Designing a nanobody against a Burkholderia cenocepacia heme-degrading domain-containing protein

Target sequence, which may be one domain of the protein: AVNLGSRRGLPIAVSIVGEQAPLFYCALDGSDAHDSDAIRRRQNTVLRFGQSSLAVGARFRRAGWSLRSQGLSDDDYTLDGGGVPLRIAGAGIVGAMTIAGLGSEADHALVVECLRWHVGANALAMSA

Starting nanobody sequence: QVQLAESGGGLVQAGGSLRLSCAASGRGFSDYDMGWFRQAPGKERDFVAGISSHDGGTYYADSVKGRFTITRDNYKNTLYLQMDSLKPEDTAVYYCKGMRLDVSTFTIYPVWGQGTLVTVSS

Structure prediction before any mutation:
């Protein structure tokens, strides 16, 4: 994700967390504190619902729900895309990957692209 | 689902070469990130080499860099490991592993082969 963002000159922040601790965080030039907060809120939504933050948002819109109507704070959650769960079949959710800086749908598309590039290859190297 | 079967193991003298093959049955092999692992007697299973489905990028454990080469042939649904300059410490059962990302659920599906034995004699 960082390589793609740097190569394209994108003002993004990227976070990867495991179940128990953050694993990686990077903010590229042009990102700001709003992007860091968006990352935290998207991560919280992903881990709370077990779905991408984009999918949670779509589900809420179909139901006519707001975060507040479901007892959730806008300070800690979001309905914007850009976060995805990380799952391994047979093990469930093992973490989350989140990008912020480009807006809901663009952040979601970028995080999915980054998963295709990096999670598989890195997971092979790390999952001995 | 893909099923994996390794072949090409055997006995070889130190300094020799072997090529391992991993035949995949089923569809979608080109979507799998692929790798080789090995397990020596009494030890944990270790990463050897990997190759990305997306860009063909390769990764190697430090102990095999420069001696082993991983390749894939998506038309034959086969993963290869060319092992040159073999040493007795390369003796192990070698396993093929595949991992596919299902983007609709963000789930990684690992699959393992059954292994092929490589014995390197001094």
């Amino acid at each position: 994700a960082v390589n793609l963002g740097s190569r394209r000159g994108l003002p993004i922040a990227v976070s990867i967390v495991g179940e128990q601790a953050p694993l990686f965080y990077c903010a590229l030039d042009g990102s700001d504190a709003h992007d860091s907060d968006a990352i935290r809120r998207r991560q919280n939504t992903v881990l709370r619902f077990g779905q991408s933050s984009l999918a949670v948002g779509a589900r809420f819109r179909r139901a006519g729900w707001s975060l507040r109507s479901q007892g959730l704070s806008d300070d800690d959650y979001t309905l914007d895309g850009g976060g995805v769960p990380l799952r391994i079949a047979g093990a469930g959710i093992v973490g989350a990957m989140t990008i912020a800086g480009l807006g809901s749908e663009a952040d979601h598309a970028l995080v999915v692209e980054c998963l295709r590039w990096h999670v598989g290859a890195n997971a092979l190297a790390m999952s001995a | 689902q893909v099923q994996l079967a390794e072949s090409g193991g055997g006995l070889v003298q130190a300094g020799g070469s072997l090529r391992l093959s991993c035949a995949a049955s089923g569809r979608g092999f080109s979507d799998y990130d692929m790798g080789w692992f090995r397990q020596a007697p009494g030890k944990e299973r270790d990463f050897v080499a990997g190759i990305s489905s997306h860009d063909g990028g390769t990764y190697y454990a430090d102990s095999v860099k420069g001696r082993f080469t991983i390749t894939r042939d998506n038309y034959k649904n086969t993963l290869y490991l060319q092992m040159d300059s073999l040493k007795p410490e390369d003796t192990a059962v070698y396993y093929c592993k595949g991992m596919r990302l299902d983007v609709s659920t963000f789930t990684i599906y690992p699959v393992w082969g059954q292994g092929t034995l490589v014995t390197v004699s001094s």

The site combines a helical stretch of the target, roughly H108 to A125, with the strand from V84 to I88 and nearby loop residues. The nanobody, our binder, meets it with all three CDR loops and part of its framework. Residues are numbered sequentially along each chain, with no antibody numbering scheme. All structures and binding effects here are model predictions, not experimental findings. Each step mutates the binder and compares it with the baseline, the best design so far.

Step 1. What does I108K/Y109W do to the strength of the complex? Result: It greatly weakens it, by prediction. In the baseline's CDR3, I108 forms backbone hydrogen bonds with target R87 and A89 and rests against V119, while Y109 touches A89. The mutant cannot be placed reliably, so its contacts are unknown. A charged lysine may suit this nonpolar spot poorly, though the bulkier tryptophan could also be responsible.

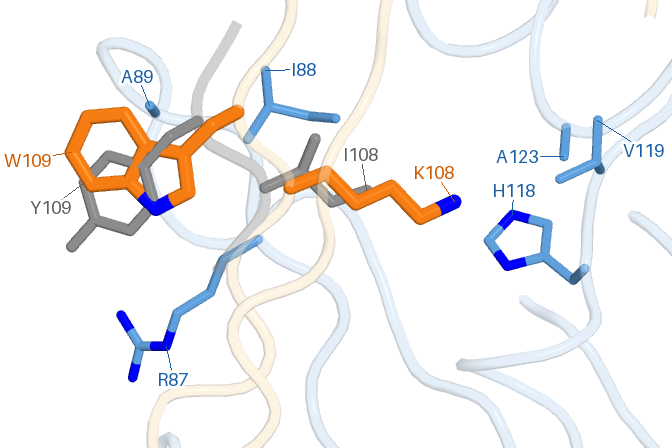
I108K/Y109W near target R87, A89 and V119, with old side chains in gray, new ones in orange and target residues in blue. Each close-up shows one of several predicted models, with close polar atoms joined by dashes; the text goes by what most predictions agree on, which may be fewer bonds.

Step 2. What is your best estimate for G35R/Y59F: does it strengthen, weaken or preserve binding? Result: It roughly preserves it, by this estimate, and the baseline stays. In CDR1, G35 only grazes target L124, whereas arginine hydrogen-bonds to N122. In CDR2, phenylalanine gives up Y59's contact with target A121. The binder also shifts, taking its D33 off target G120 and its F37 off L124 and A128. Gains and losses may cancel.

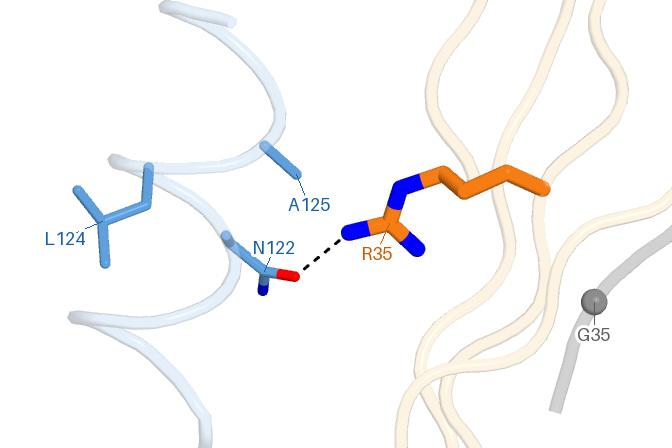
G35R beside target N122, L124 and A125.

Step 3. How is binding affected by D33S/H54Y? Result: Positively, the model predicts, and this becomes the baseline. In CDR2, H54 touched and hydrogen-bonded to target W117. The longer tyrosine lies against R116 and W117 and hydrogen-bonds to E113, a plausible fit for a ring with a hydroxyl tip. In CDR1, serine trades D33's G120 contact and A121 backbone bond for contact with target L124. Binder S52 and L101 gain target G120 and V119, respectively, while binder K97 loses L124. Either mutation, or both, could supply the gain.

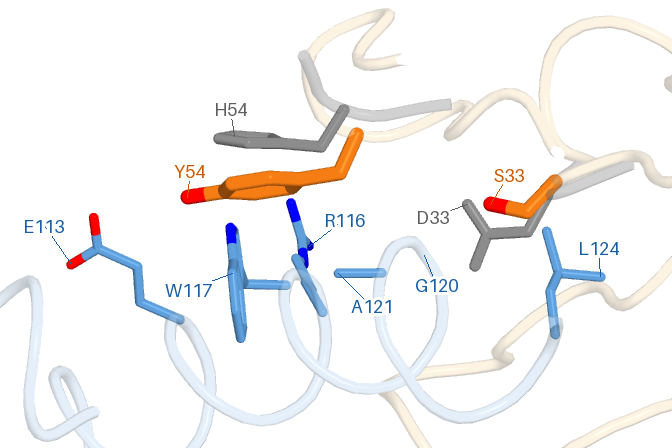
D33S/H54Y with target E113, R116, W117, G120 and L124.

Step 4. What does M34Y/L101F do to the complex? Result: It weakens it, according to the prediction. M34 in CDR1 scarcely reaches target L124, and tyrosine makes no lasting contact. In CDR3, phenylalanine meets the same target residues as L101, namely L115, R116 and V119, but binder F106 loses L115. The larger ring may crowd its neighbor, or Y34 may disturb the nanobody's own core.

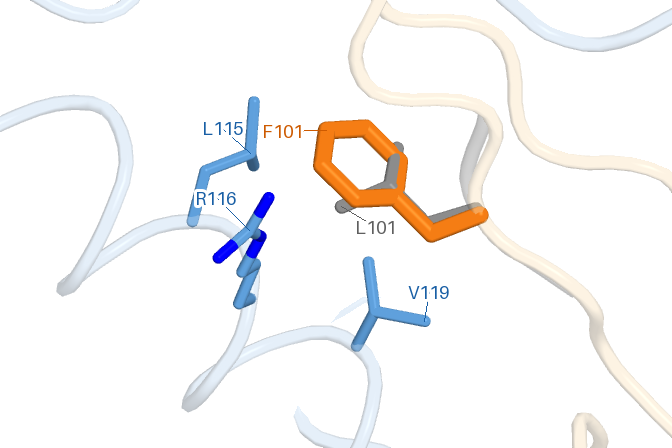
L101F against target L115, R116 and V119.

Step 5. Would you expect S33D/Y109F to strengthen, weaken or preserve binding? Result: It weakens it, by this estimate. The restored aspartate leaves target L124 to touch G120 and hydrogen-bond to its backbone, while binder S52 loses G120. F109 keeps the tyrosine's contact with target A89. This hints that neutral serine suits position 33 better despite the aspartate's hydrogen bond, though the missing hydroxyl at 109 might matter too.

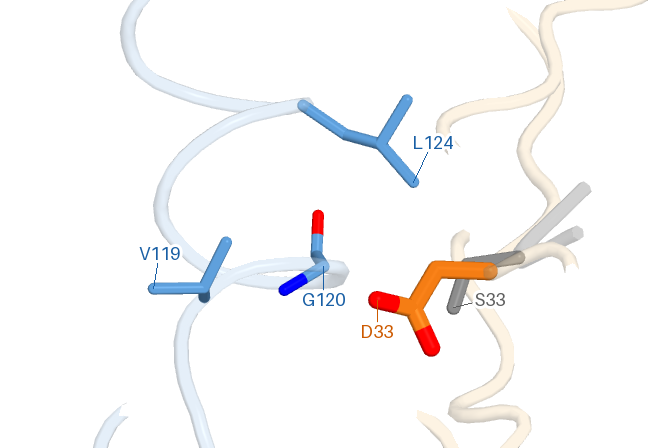
S33D near target V119, G120 and L124.

Step 6. How is binding affected by G35T/S52R? Result: It isn't, really, in the prediction, so the baseline stands. Threonine brushes target G120 and A125, as marginally as G35 brushed L124. At binder position 52 in CDR2, arginine exchanges serine's G120 contact for target W117. Binder F37 gains target A125 and M126, and Y59 bonds to the G120 backbone, but M99 loses A123. Added contacts need not make a better design.

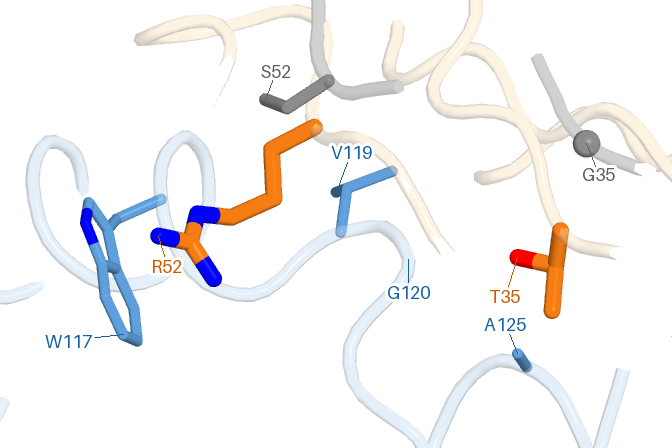
G35T/S52R with target W117, G120 and A125.

Step 7. What does Y54L/F106M do to the strength of the complex? Result: It weakens it sharply, by prediction. Leucine still meets target R116 and W117 but cannot hydrogen-bond to E113. F106 in CDR3 sat among target S52, V84, P85, V112 and L115, its backbone bonded to that of R87. Methionine keeps only V84, P85 and L115, perhaps because a flexible chain fills this pocket less well than a ring. Binder S33, D55 and I108 gain contacts without rescuing the design.

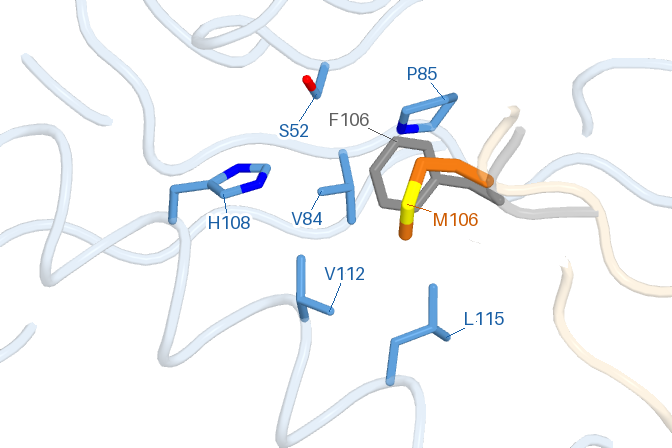
F106M among target S52, V84, P85, V112 and L115.

Step 8. Does Y54H/I108V strengthen, weaken or preserve binding, at your best guess? Result: It weakens it, by this estimate. Histidine retains target R116 but loses W117 and the E113 hydrogen bond. Valine keeps the backbone bonds to target R87 and A89 but no longer reaches V119. Both side chains are shorter, so lost reach at either position could explain the decline.

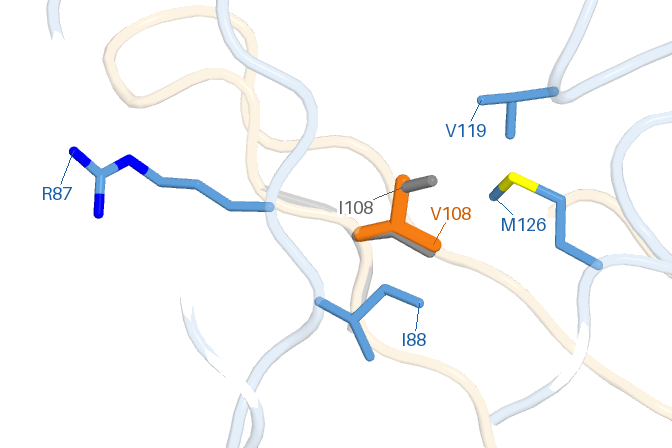
I108V near target R87, I88 and V119.

Step 9. How is binding affected by D55E/L101F? Result: Negatively, the model predicts. Glutamate in CDR2 rests against target W117, which D55 only skimmed. F101 retains target L115, R116 and V119, but binder F106 again loses L115, and Y54 loses its bond to E113. A second decline with L101F suggests that leucine fits better, although each test includes another mutation.

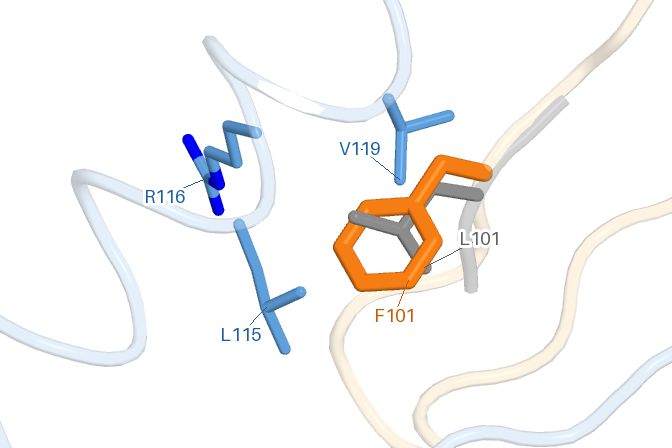
L101F beside target L115, R116 and V119.

Step 10. What does I51L/Y54W do to the complex? Result: It is predicted to weaken it. At position 51 in CDR2, isoleucine and leucine both make only glancing contact with target L124. Tryptophan covers target R116 and W117 as Y54 did, but without the hydrogen bond to E113. An aromatic ring alone may therefore be insufficient, though an internal effect of I51L remains possible.

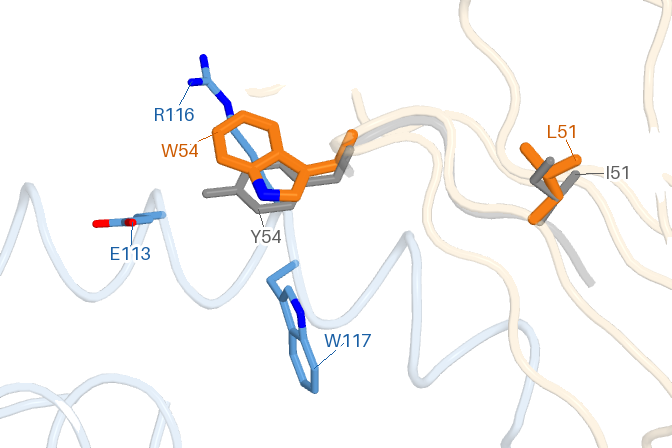
I51L/Y54W with target E113, R116 and W117.

Step 11. What would you estimate for F106V/T107Y: stronger, weaker or unchanged binding? Result: Much weaker, by this estimate. In the baseline, F106 occupies the pocket around target V84, P85 and V112, and its CDR3 neighbor T107 lies against R87 and A89. The mutant yields no dependable arrangement to inspect. Valine may underfill the pocket, or tyrosine may be too bulky beside the strand.

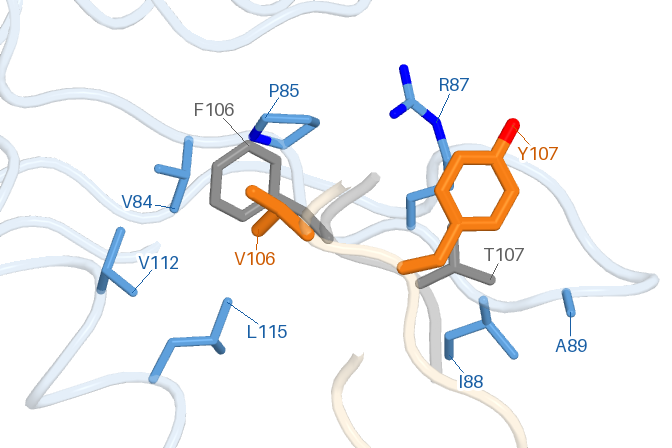
F106V/T107Y near target V84, P85, R87, A89 and V112.

Step 12. How is binding affected by Y54E/Y59W? Result: Negatively, by prediction. Glutamate keeps target R116 but loses W117 and the bond to E113, whose negative charge may repel it. Tryptophan extends Y59's contact with target A121 to include G120. That broader coverage, if it helps at all, does not outweigh the costs.

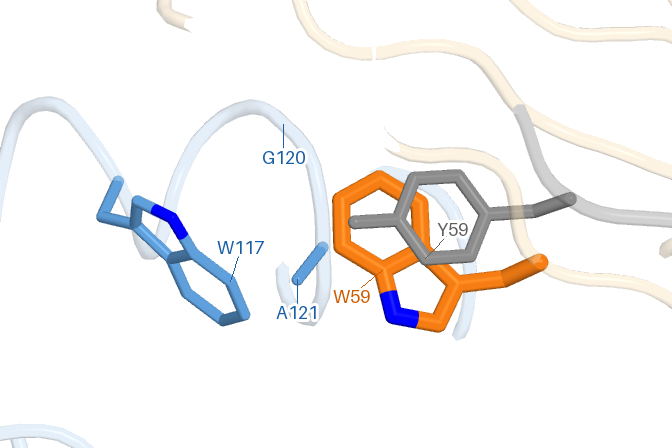
Y59W near target W117, G120 and A121.

Step 13. What does S33Q/M99K do to the strength of the complex? Result: It greatly weakens it, the model predicts. Glutamine touches target G120 in place of serine's L124. In CDR3, M99 lay against target A123 and L124, whereas lysine meets V119. Both positions thus abandon L124, and long polar side chains probably suit this nonpolar patch poorly.

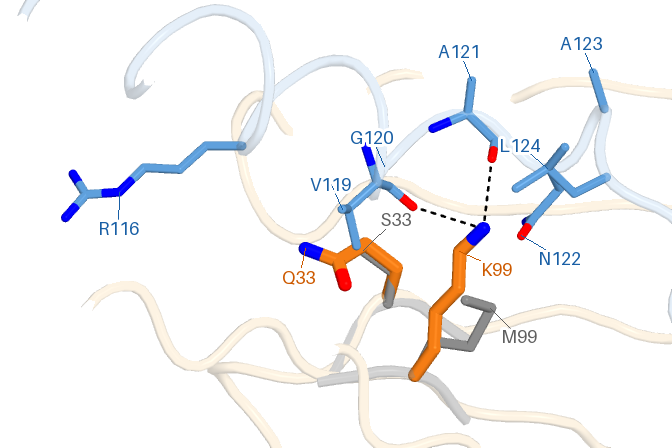
S33Q/M99K with target V119, G120, A123 and L124.

Step 14. Would you judge Y54E/I108Y to strengthen, weaken or preserve binding? Result: It weakens it, by this estimate. Glutamate touches target R116 and W117 but again lacks the E113 bond. Y108 keeps the backbone bonds to target R87 and A89 while swapping V119 for A123 and M126. Binder F37, F47 and D55 gain contacts, and binder S52, M99 and L101 lose some. The ring seems to find room, but its effect cannot be separated from that of Y54E.

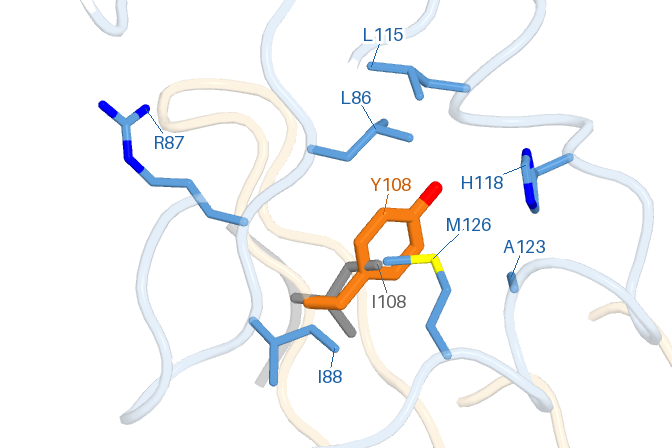
I108Y near target R87, I88, A123 and M126.

Step 15. How is binding affected by D55E/F106E? Result: Very negatively, in the prediction. E55 turns a faint contact with target W117 into a firm one with a hydrogen bond, and binder I108 gains target I88. E106, however, hardly engages the pocket that phenylalanine filled, and the backbone bond to target R87 disappears. Placing a charge among nonpolar residues is the likely cost.

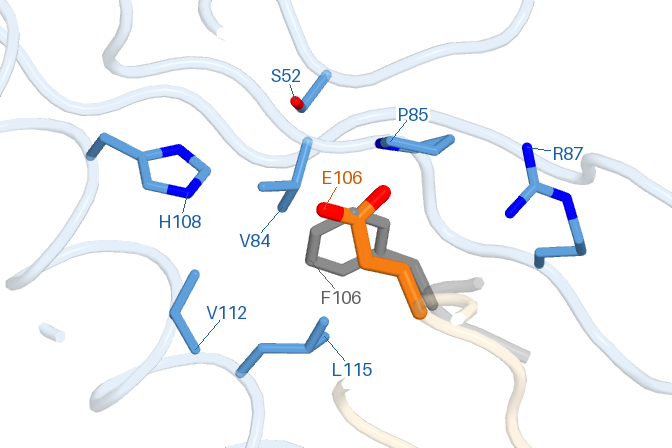
F106E near target S52, V84, P85, R87 and H108.

Step 16. What does S33G/M99F do to the complex? Result: It weakens it, by prediction. Glycine, lacking a side chain, loses serine's contact with target L124. Phenylalanine meets target A123 and L124 just as methionine did, yet binder Y54 loses its bond to E113. A looser CDR1 or extra bulk at 99 might unsettle the fit, but the contacts do not say which.

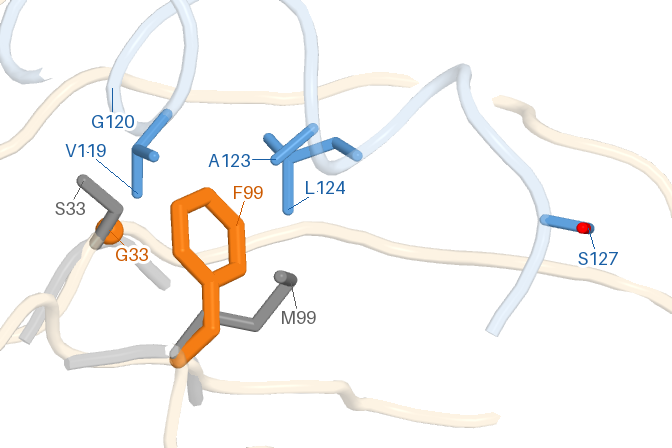
S33G/M99F with target G120, A123 and L124.

Step 17. At your best estimate, does Y54N/F106G strengthen, weaken or preserve binding? Result: It weakens it severely, by this estimate. The mutations remove both the ring that lay against target R116 and W117 and the ring in the V84, P85 and V112 pocket. The model finds no trustworthy placement, consistent with losing important anchors, though their shares cannot be separated.

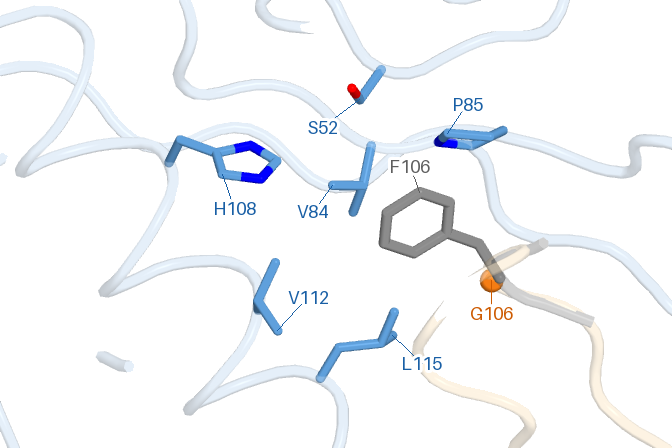
F106G beside target V84, P85, V112 and L115.

Step 18. How is binding affected by M99V/P110T? Result: Positively, the model predicts, and this becomes the baseline. Valine keeps target L124 but releases A123. Threonine in CDR3 drops P110's contact with target I88 and makes no stable replacement. The gains appear elsewhere: binder F37 reaches target M126, and binder K97 hydrogen-bonds to the backbone of L124 and M126. A smaller residue at 99, a loop freed from proline, or both may let the end of the target helix settle closer.

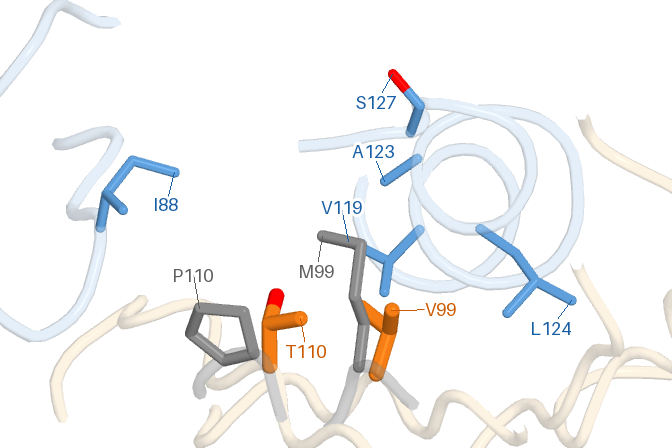
M99V/P110T with target I88, A123 and L124.

The best design overall carries D33S/H54Y/M99V/P110T from steps 3 and 18. It is predicted to bind far better than the start, with moderate confidence in the modelled interface.

Final nanobody sequence: QVQLAESGGGLVQAGGSLRLSCAASGRGFSDYSMGWFRQAPGKERDFVAGISSYDGGTYYADSVKGRFTITRDNYKNTLYLQMDSLKPEDTAVYYCKGVRLDVSTFTIYTVWGQGTLVTVSS

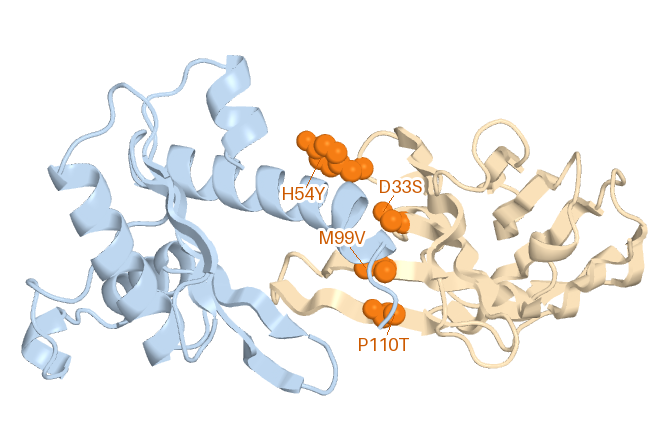
The whole final complex, with the target in pale blue, the binder in pale orange and side chains that differ from the start as orange spheres.

What does this target want from a binder? The predictions favor a CDR3 whose backbone pairs with target R87 and A89 through binder residues 105, 106 and 108. They favor phenylalanine at 106, in the pocket of target S52, V84, P85 and V112, since every design replacing it fares far worse. Isoleucine at 108 and leucine at 101 supply nonpolar cover for target V119. At 54 they favor tyrosine, the only residue tried that both lies against target R116 and W117 and hydrogen-bonds to E113.

Near target L124, the predictions favor compact, uncharged side chains, serine at 33 and valine at 99, with threonine at 110 and K97 bonding to the target backbone. Binder positions 35, 52 and 59 appear more tolerant. The changes to avoid are charges at 99, 106 or 108, a smaller residue at 106, loss of tyrosine at 54, and extra bulk at 99 or 101. Because the mutations all come in pairs, each of these preferences remains an inference.